# Antibody Fv mutations against a glutaredoxin

The target is a glutaredoxin from Candidatus Marinimicrobia.

Target sequence: MKEGLKREQNTKIDVKLFVTNLCPQCVIAIDRIDRIARNNKQIDVEIVNVSNGSAGAQQFEKLTDTPYFLIQEKYVVPGTSSENYILNALKTAGAIV

Starting Fv, numbered sequentially along each chain: VH: QVQLVQSGAEVKKPGSSVKVSCKASGYTFTNYLIHWVRQAPGQGLEWMGWIYPGYDVIQYNEKFKGRVTITADKSTSTAYMELSSLRSEDTAVYYCARWDGNLDYWGQGTTVTVSS VL: DIQMTQSPSSLSASVGDRVTITCKASQNIGNELAWYQQKPGKAPKSLISSASSLQSGVPSRFSGSGSGTDFTLTISSLQPEDFATYFCQQVGVISVTFGQGTKVEIK

Co-folded model of the target and the binder:
């Protein structure tokens, strides 16, 4: 495939971060992903609150303990992961980090 | 028994700083958030921020960001709140409170009076 | 920011009356709402968590209801020790907001 065709397909990387209210580890995860997204506009971040009784808890199946990332609706990464681990997971999902 | 004991009342001049302490006992200090909440005379409750002493994770009410500093000393099981550049409208009772799904235990309050 | 609005700001009632206090959130907060009682010169005391869960040692005449944006604290038969100010409180992911309070006074 020619390089020109690859350059024309600039795919956004969807990242959901699942959190609960007043969770210290969730705050750390939010800070990390916000910084990563500011440095890479390919990454599109949504914070999903899955606290008991929330709309997020009704809409999404719980995949693991919060906080966690769901990257490209496929890759589940613990929210307690180091910044380097998160960056590597984003790279695997197609991000240029 | 869970107990939060705060430092005594303070009278301060405008432009100065105040540091209020909150000594916790009867539970594992590093496992719970400590919130700081103030109440001006005749007014409601105003949330200032919280700290998680286990990892020193802190959040501030944006209204106070830049003037408030919340810290914790794990060795003495004591949380601190320092408010700088005091003004007369900072006159209030300052509370610490433990978070466990709600604010279940409160300190006795520390009255800070800022006299002009 | 989420705003919490209590109604009424104050009320007068007699011992034995049914008292209802409402709290409205500016956004859907699910059931993440607490109620507190405060008497003059004292720290607040927790009454209800998660909109309707009564705290240990709180009399059964207190109840909470609601979800989403509209919440209610009810005292089914007011007692002399219930004359106080009541606050609702919501939590968000990182922050806390209190309602402005409802003062319950003796008639």
């Amino acid at each position: 495939m020619k390089e020109g065709l690859k350059r024309e397909q600039n795919t956004k990387i969807d990242v959901k971060l699942f959190v609960t209210n007043l969770c210290p580890q969730c705050v750390i995860a939010i800070d990390r992903i916000d910084r990563i997204a500011r440095n890479n506009k390919q990454i599109d971040v949504e914070i999903v609150n899955v606290s008991n009784g929330s709309a997020g808890a009704q809409q999404f199946e719980k995949l693991t303990d919060t906080p966690y990332f769901l990257i490209q609706e496929k890759y589940v990464v613990p929210g307690t992961s180091s910044e380097n681990y998160i960056l590597n997971a984003l790279k695997t999902a197609g991000a240029i980090v | 028994q869970v107990q939060l004991v705060q430092s005594g009342a303070e009278v301060k001049k405008p432009g100065s700083s105040v540091k209020v302490s909150c000594k916790a006992s009867g539970y594992t200090f590093t496992n719970y958030l400590i919130h700081w909440v103030r109440q001006a005379p005749g007014q409601g409750l105003e949330w200032m921020g919280w700290i998680y002493p286990g990892y020193d994770v802190i959040q501030y009410n944006e209204k106070f960001k830049g003037r408030v500093t919340i810290t914790a000393d794990k060795s003495t099981s004591t949380a601190y709140m320092e408010l700088s550049s005091l003004r007369s409208e900072d006159t209030a009772v300052y509370y610490c409170a433990r978070w466990d799904g709600n604010l279940d235990y409160w300190g006795q309050g520390t009255t800070v009076t800022v006299s002009s | 920011d989420i705003q919490m609005t209590q109604s009424p700001s104050s009320l007068s009632a007699s011992v034995g009356d049914r008292v209802t206090i409402t709290c409205k959130a500016s956004q859907n907060i699910g059931n993440e709402l607490a109620w507190y009682q405060q008497k003059p010169g004292k720290a607040p005391k927790s009454l209800i968590s998660s909109a309707s869960s009564l705290q240990s040692g709180v009399p059964s005449r207190f109840s909470g209801s609601g979800s989403g944006t509209d919440f209610t604290l009810t005292i089914s038969s007011l007692q002399p020790e219930d004359f106080a100010t009541y606050f609702c409180q919501q939590v968000g992911v990182i922050s806390v907001t209190f309602g402005q309070g409802t003062k319950v006074e003796i008639k």

All structures and binding effects here are computed estimates that only experiments could confirm.

## Trial 1: heavy V57R, light N31F and I94K

Predicted affinity following heavy V57R with light N31F and I94K decreases from that of the starting design, which remains the reference, the best design so far. Heavy V57 rests against target P24, V27 and I28, light I94 grazes target L22 and V27, and light N31 grazes target N52 and G53. The variant cannot be placed reliably on the target. Long, charged side chains may suit those nonpolar surfaces poorly, though no mutation is tested alone.

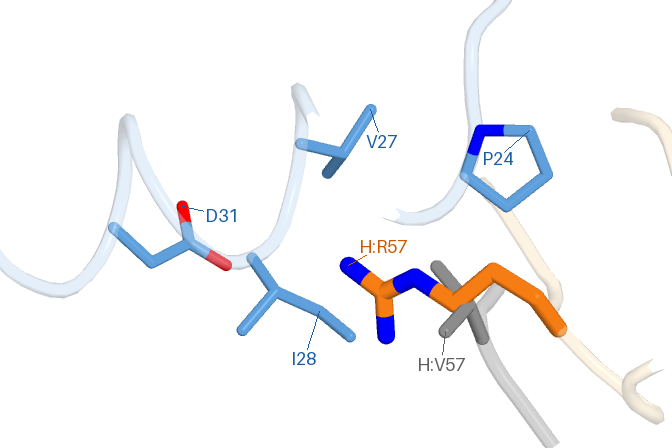
Heavy V57R near target P24, V27, I28 and D31, with the old side chain gray, the new one orange and target residues blue. Each close-up shows one of several predicted models, with close polar atoms joined by dashes; a bond that most other predictions lack is treated as absent in the text.

## Trial 2: light V93I and I94V

With light V93I and I94V, affinity will probably increase, and the pair becomes part of the reference. Like the valine before it, light I93 packs against target V19 and N49 while its backbone hydrogen-bonds to target N21 and L22. Light 94 still only brushes target L22 and V27. The unchanged contacts do not explain the gain, although isoleucine may fill the space beside target V19 better.

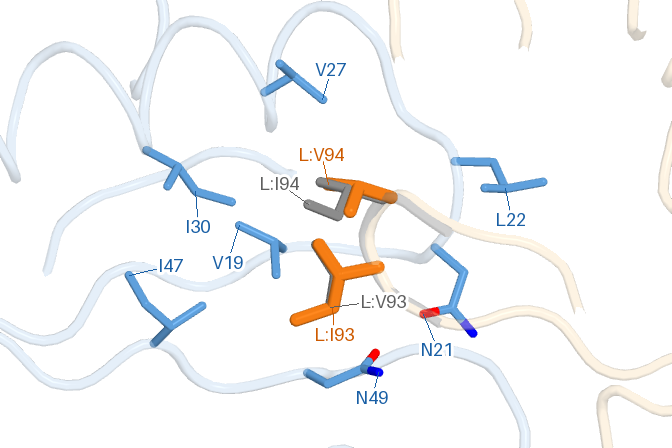
Light V93I and I94V near target V19, N21, L22, V27 and N49.

## Trial 3: light G30D, N31D and I93F

With light G30D, N31D and I93F in place, predicted binding is much weaker than for the reference. Light G30 and N31 skim the target's N52 to S54 loop, and light I93 supplies packing and backbone bonds. No dependable model of the complex emerges. Adjacent carboxylates may be costly beside that uncharged loop, but their effect cannot be separated from the phenylalanine's.

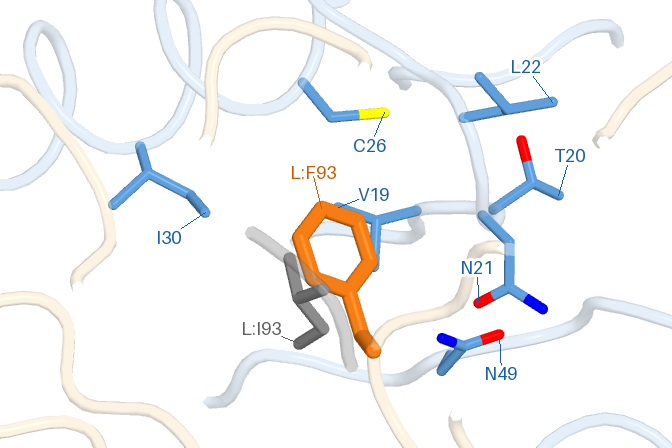
Light I93F near target V19, T20, N21, L22, C26 and I30.

## Trial 4: heavy Y55D, light N31G and V94Y

Heavy Y55D with light N31G and V94Y leaves the predicted hold on the target tighter, and all three carry forward. Light Y94 packs against target V27 and I30, a nonpolar helix surface that valine hardly reaches. Light G31 turns a glancing contact into a backbone-to-backbone hydrogen bond with target N52, perhaps through glycine's flexibility, and light G92 gains a similar bond with target L22. These gains plausibly outweigh the loss of heavy Y55's packing and hydrogen bond with target Q25, which the aspartate does not replace here.

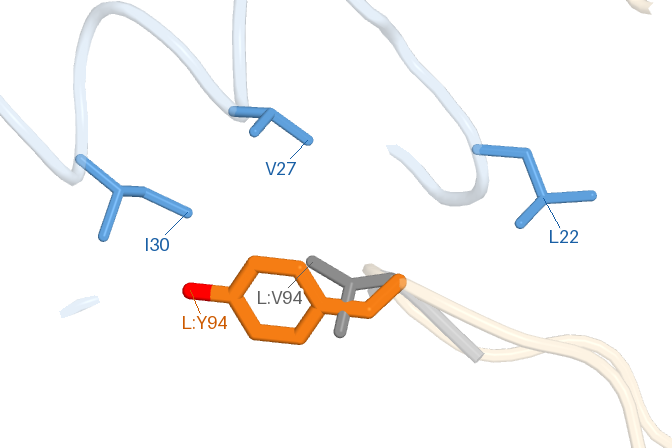
Light V94Y near target L22, V27 and I30.

## Trial 5: heavy L33G, light V91I

Computed affinity following heavy L33G and light V91I falls below that of the reference. Glycine gives up heavy L33's packing on target L22 and P24, and heavy W50 loses target V27. Light I91 keeps the valine's packing on target N21 and L22 and its backbone bond to N21, so the space opened at heavy 33 seems the likelier cause.

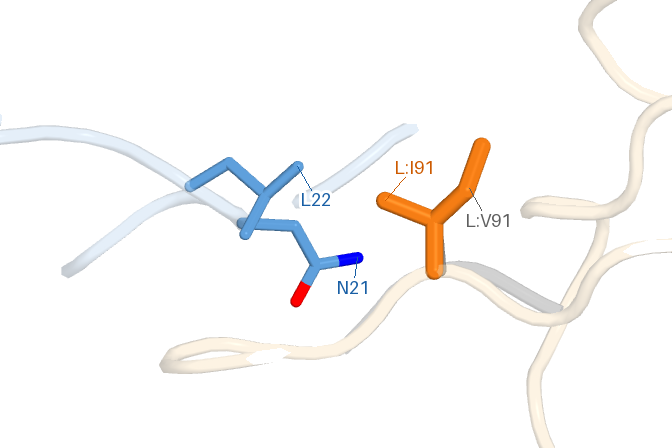
Light V91I beside target N21 and L22.

## Trial 6: light G30Q, E32L and S50N

With light G30Q, E32L and S50N, affinity will probably decrease. Light L32 packs on target S51 and N52 but cannot make the glutamate's hydrogen bond to target N21. Light Q30 rests on target G53, which glycine only grazes, while light N50 loses the serine's faint contact with target N52. Extra packing on this polar loop may be a poor exchange for a hydrogen bond.

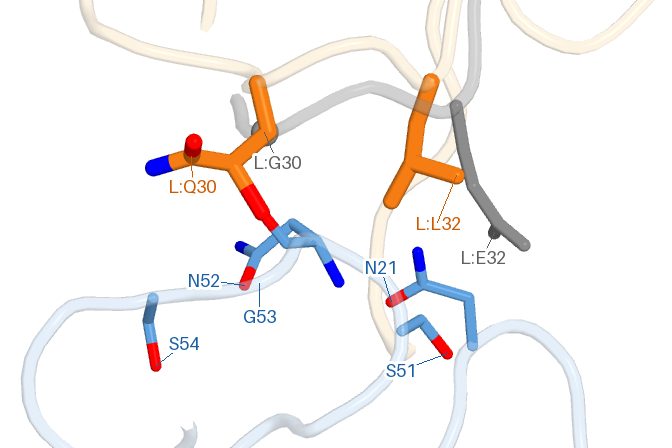
Light E32L and G30Q near target N21 and S51 to S54.

## Trial 7: heavy V57S, light V91I and G92S

With heavy V57S and light V91I and G92S in place, modelled binding is far weaker than for the reference. Heavy S57 only brushes target P24 and I28, where valine packs against both and against V27. Heavy W50 also loses target L22. Both light positions keep their contacts, which suggests that the cost lies in thinner hydrophobic cover from the heavy chain.

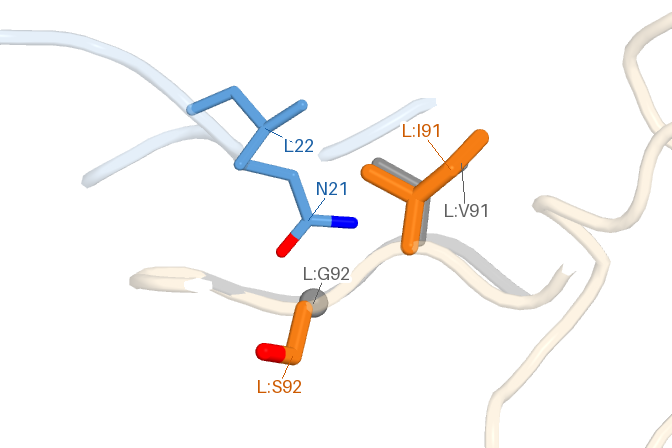
Light V91I and G92S beside target N21 and L22.

## Trial 8: heavy L33N and L103F, light S50N

Heavy L33N and L103F with light S50N leave the predicted hold tighter, and this variant becomes the reference. Heavy N33 trades packing on target L22 and P24 for a hydrogen bond to the L22 backbone, while heavy H35 now packs on L22. Light N50 hydrogen-bonds to target N52, which it does not do in trial 6, so that bond appears to depend on its surroundings.

Heavy D55 gains packing on target I28 and, in this reference, hydrogen-bonds to target Q25. Light I93 loses target N49. Heavy 103 has no stable target contact as either residue, leaving its contribution unknown.

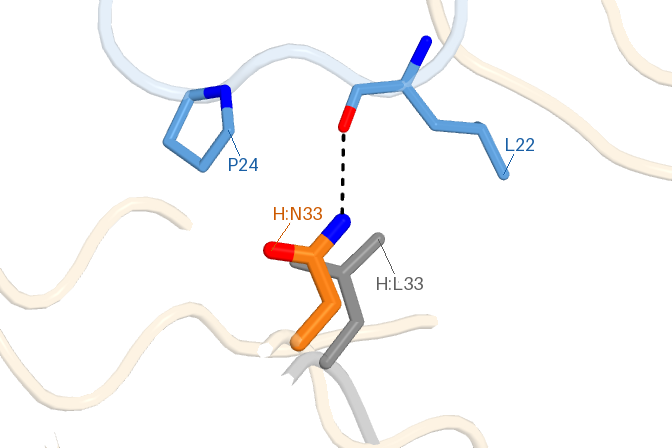
Heavy L33N beside target L22 and P24.

## Trial 9: heavy D55E, light I93W and Y94F

Predicted affinity following heavy D55E with light I93W and Y94F drops sharply relative to the reference. Light W93 adds target I47 and N49 to its packing, and light F94 reaches target I30 as well as V27. However, heavy E55 keeps target I28 without the hydrogen bond to Q25, and light G31 and G92 lose their backbone bonds to target N52 and L22. The bulky tryptophan may displace the light-chain loops.

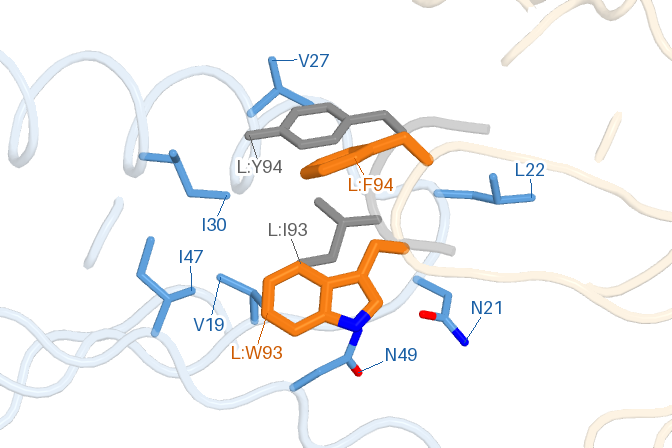
Light I93W and Y94F near target V19, V27, I30, I47 and N49.

## Trial 10: heavy D55S, light G31P and E32K

With heavy D55S and light G31P and E32K, affinity will probably decrease greatly. The original residues hydrogen-bond to target Q25, N52 and N21, respectively, and the variant has no trustworthy bound structure. Proline lacks a backbone NH and restricts loop shape, while lysine cannot accept a hydrogen bond as glutamate does. Either could contribute, as could the shorter serine.

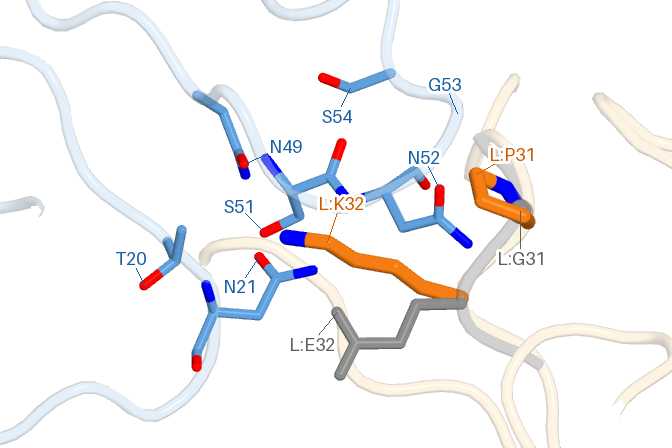
Light E32K and G31P, laid onto the earlier design's pose, near target N21, N49, S51 and N52.

## Trial 11: light E32A, N50G and V91H

With light E32A, N50G and V91H in place, predicted binding is weaker than for the reference. Light H91 keeps the valine's contacts and adds a hydrogen bond to target N21. That apparently fails to offset losing the bonds from light E32 to target N21 and from light N50 to target N52, which alanine and glycine side chains cannot supply. Heavy D55 also loses target I28.

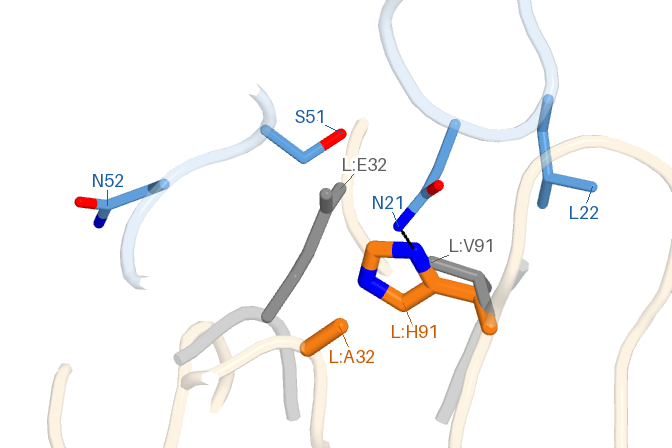
Light V91H and E32A near target N21, L22, S51 and N52.

## Trial 12: light V91N, I93V and Y94I

Light V91N, I93V and Y94I leave the computed hold much looser than the reference's. Light N91 stops packing on target N21, light V93 no longer packs on target V19, and light I94 merely grazes target L22 and V27. Heavy D55 loses target I28 too. The backbone bonds at light 91 and 93 survive, suggesting that they need side-chain packing around them.

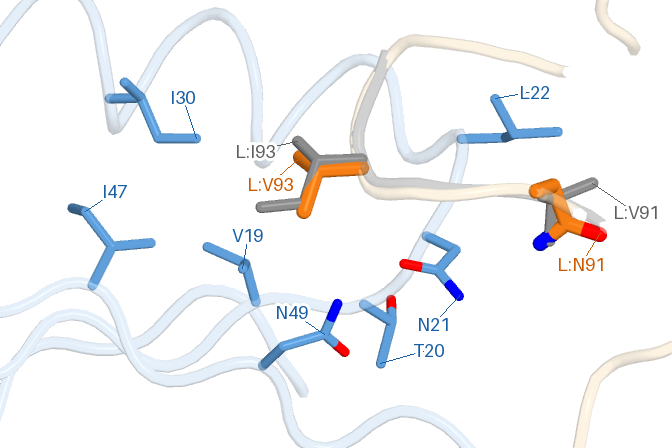
Light I93V and V91N near target V19, N21, L22 and N49.

## Trial 13: heavy D55G, light N50V and V91P

Modelled affinity following heavy D55G with light N50V and V91P decreases against the reference. Light P91 preserves the valine's contacts with target N21 and L22. Heavy G55 gives up target Q25 and I28, while light V50 and G31 both lack the reference's bonds to target N52. These losses at the edges of the site probably account for the decline.

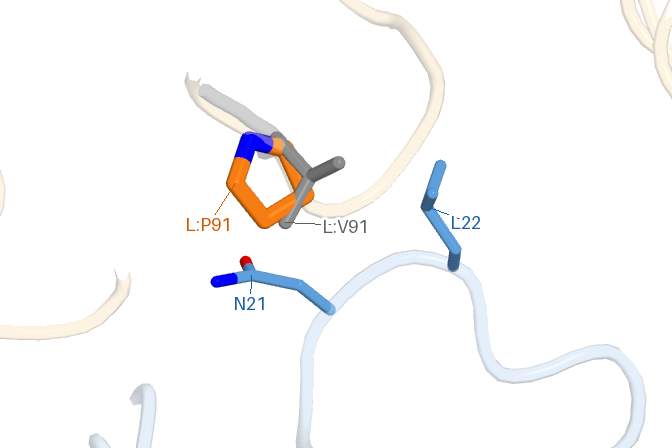
Light V91P beside target N21 and L22.

## Trial 14: heavy N33D and Y52M, light V96I

With heavy N33D and Y52M and light V96I, affinity will probably fall steeply. Heavy D33 loses the bond to the target L22 backbone, as expected if it requires asparagine's amide as a donor. Heavy M52 lacks the tyrosine's packing on target P24, while light I96 still packs on target L22. Heavy W50 loses target V27, and heavy D55 loses target Q25 and I28. New packing by heavy Q59 on target P24 and light I93 on target I30 apparently cannot compensate.

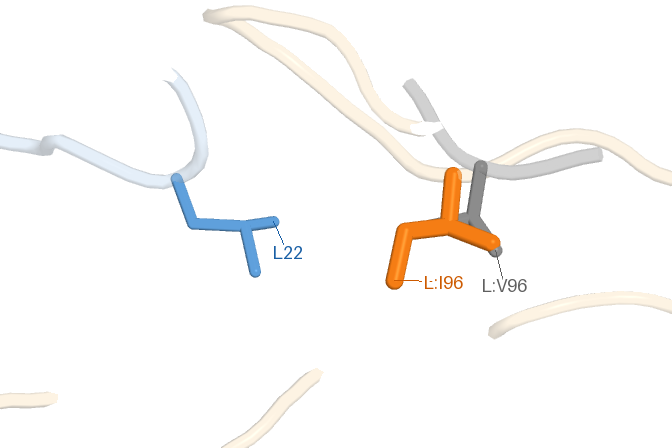
Light V96I beside target L22.

## Trial 15: heavy N102D, light N50S and I93F

With heavy N102D and light N50S and I93F in place, predicted binding is weaker than for the reference. Light F93 keeps its backbone bonds and extends its packing from target V19 to T20, C26, V27 and I30. Yet light G92 loses its bond to target L22, as it does alongside tryptophan in trial 9, and light S50 only brushes target N52. The lost bonds may outweigh the packing. Heavy 102 has no stable target contact before or after, so any effect there is unexplained.

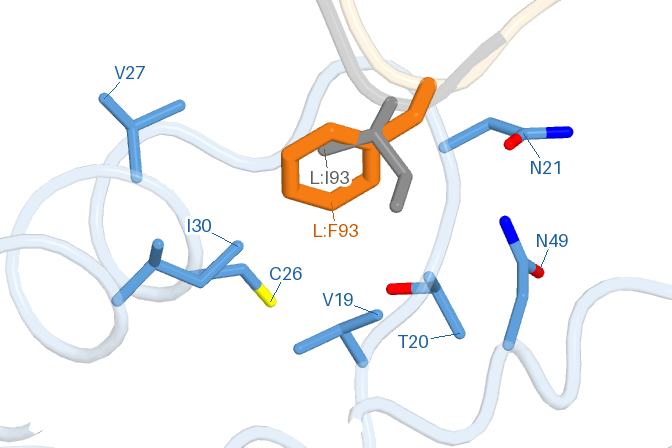
Light I93F near target V19, T20, C26, V27 and I30.

## The final design

The trial 8 variant is the best overall, with a confidently modelled interface and far stronger predicted binding than the start. It carries heavy L33N, Y55D and L103F and light N31G, S50N, V93I and I94Y.

Final sequence: VH: QVQLVQSGAEVKKPGSSVKVSCKASGYTFTNYNIHWVRQAPGQGLEWMGWIYPGDDVIQYNEKFKGRVTITADKSTSTAYMELSSLRSEDTAVYYCARWDGNFDYWGQGTTVTVSS VL: DIQMTQSPSSLSASVGDRVTITCKASQNIGGELAWYQQKPGKAPKSLISNASSLQSGVPSRFSGSGSGTDFTLTISSLQPEDFATYFCQQVGIYSVTFGQGTKVEIK

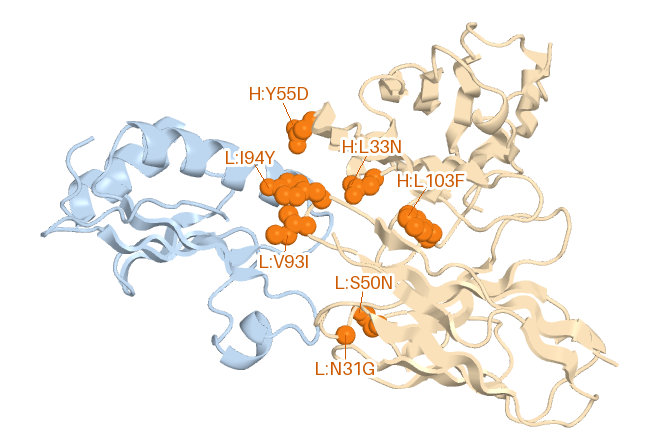
The whole final complex, with the target pale blue, the binder pale orange and side chains that differ from the start as orange spheres.

## What this target wants

The predictions favor enclosing target L22 with heavy H35, W50 and W99 and light V91 and V96, while the backbone of light 91 to 93 hydrogen-bonds to target N21 and L22. They favor nonpolar or aromatic cover for target P24, V27 and I28, from heavy W50, Y52 and V57 and light Y94, and a medium-sized isoleucine at light 93 against target V19.

The preferred polar partners are heavy N33 for the target L22 backbone, heavy D55 for target Q25, light E32 for target N21, and light N50 and the G31 backbone for target N52.

The predictions disfavor charged or small polar residues at heavy 57, glycine or aspartate at heavy 33, aromatics at light 93, and replacing light E32. Because every trial combines mutations, these preferences are inferences, but added packing repeatedly fails to help when several hydrogen bonds are lost with it.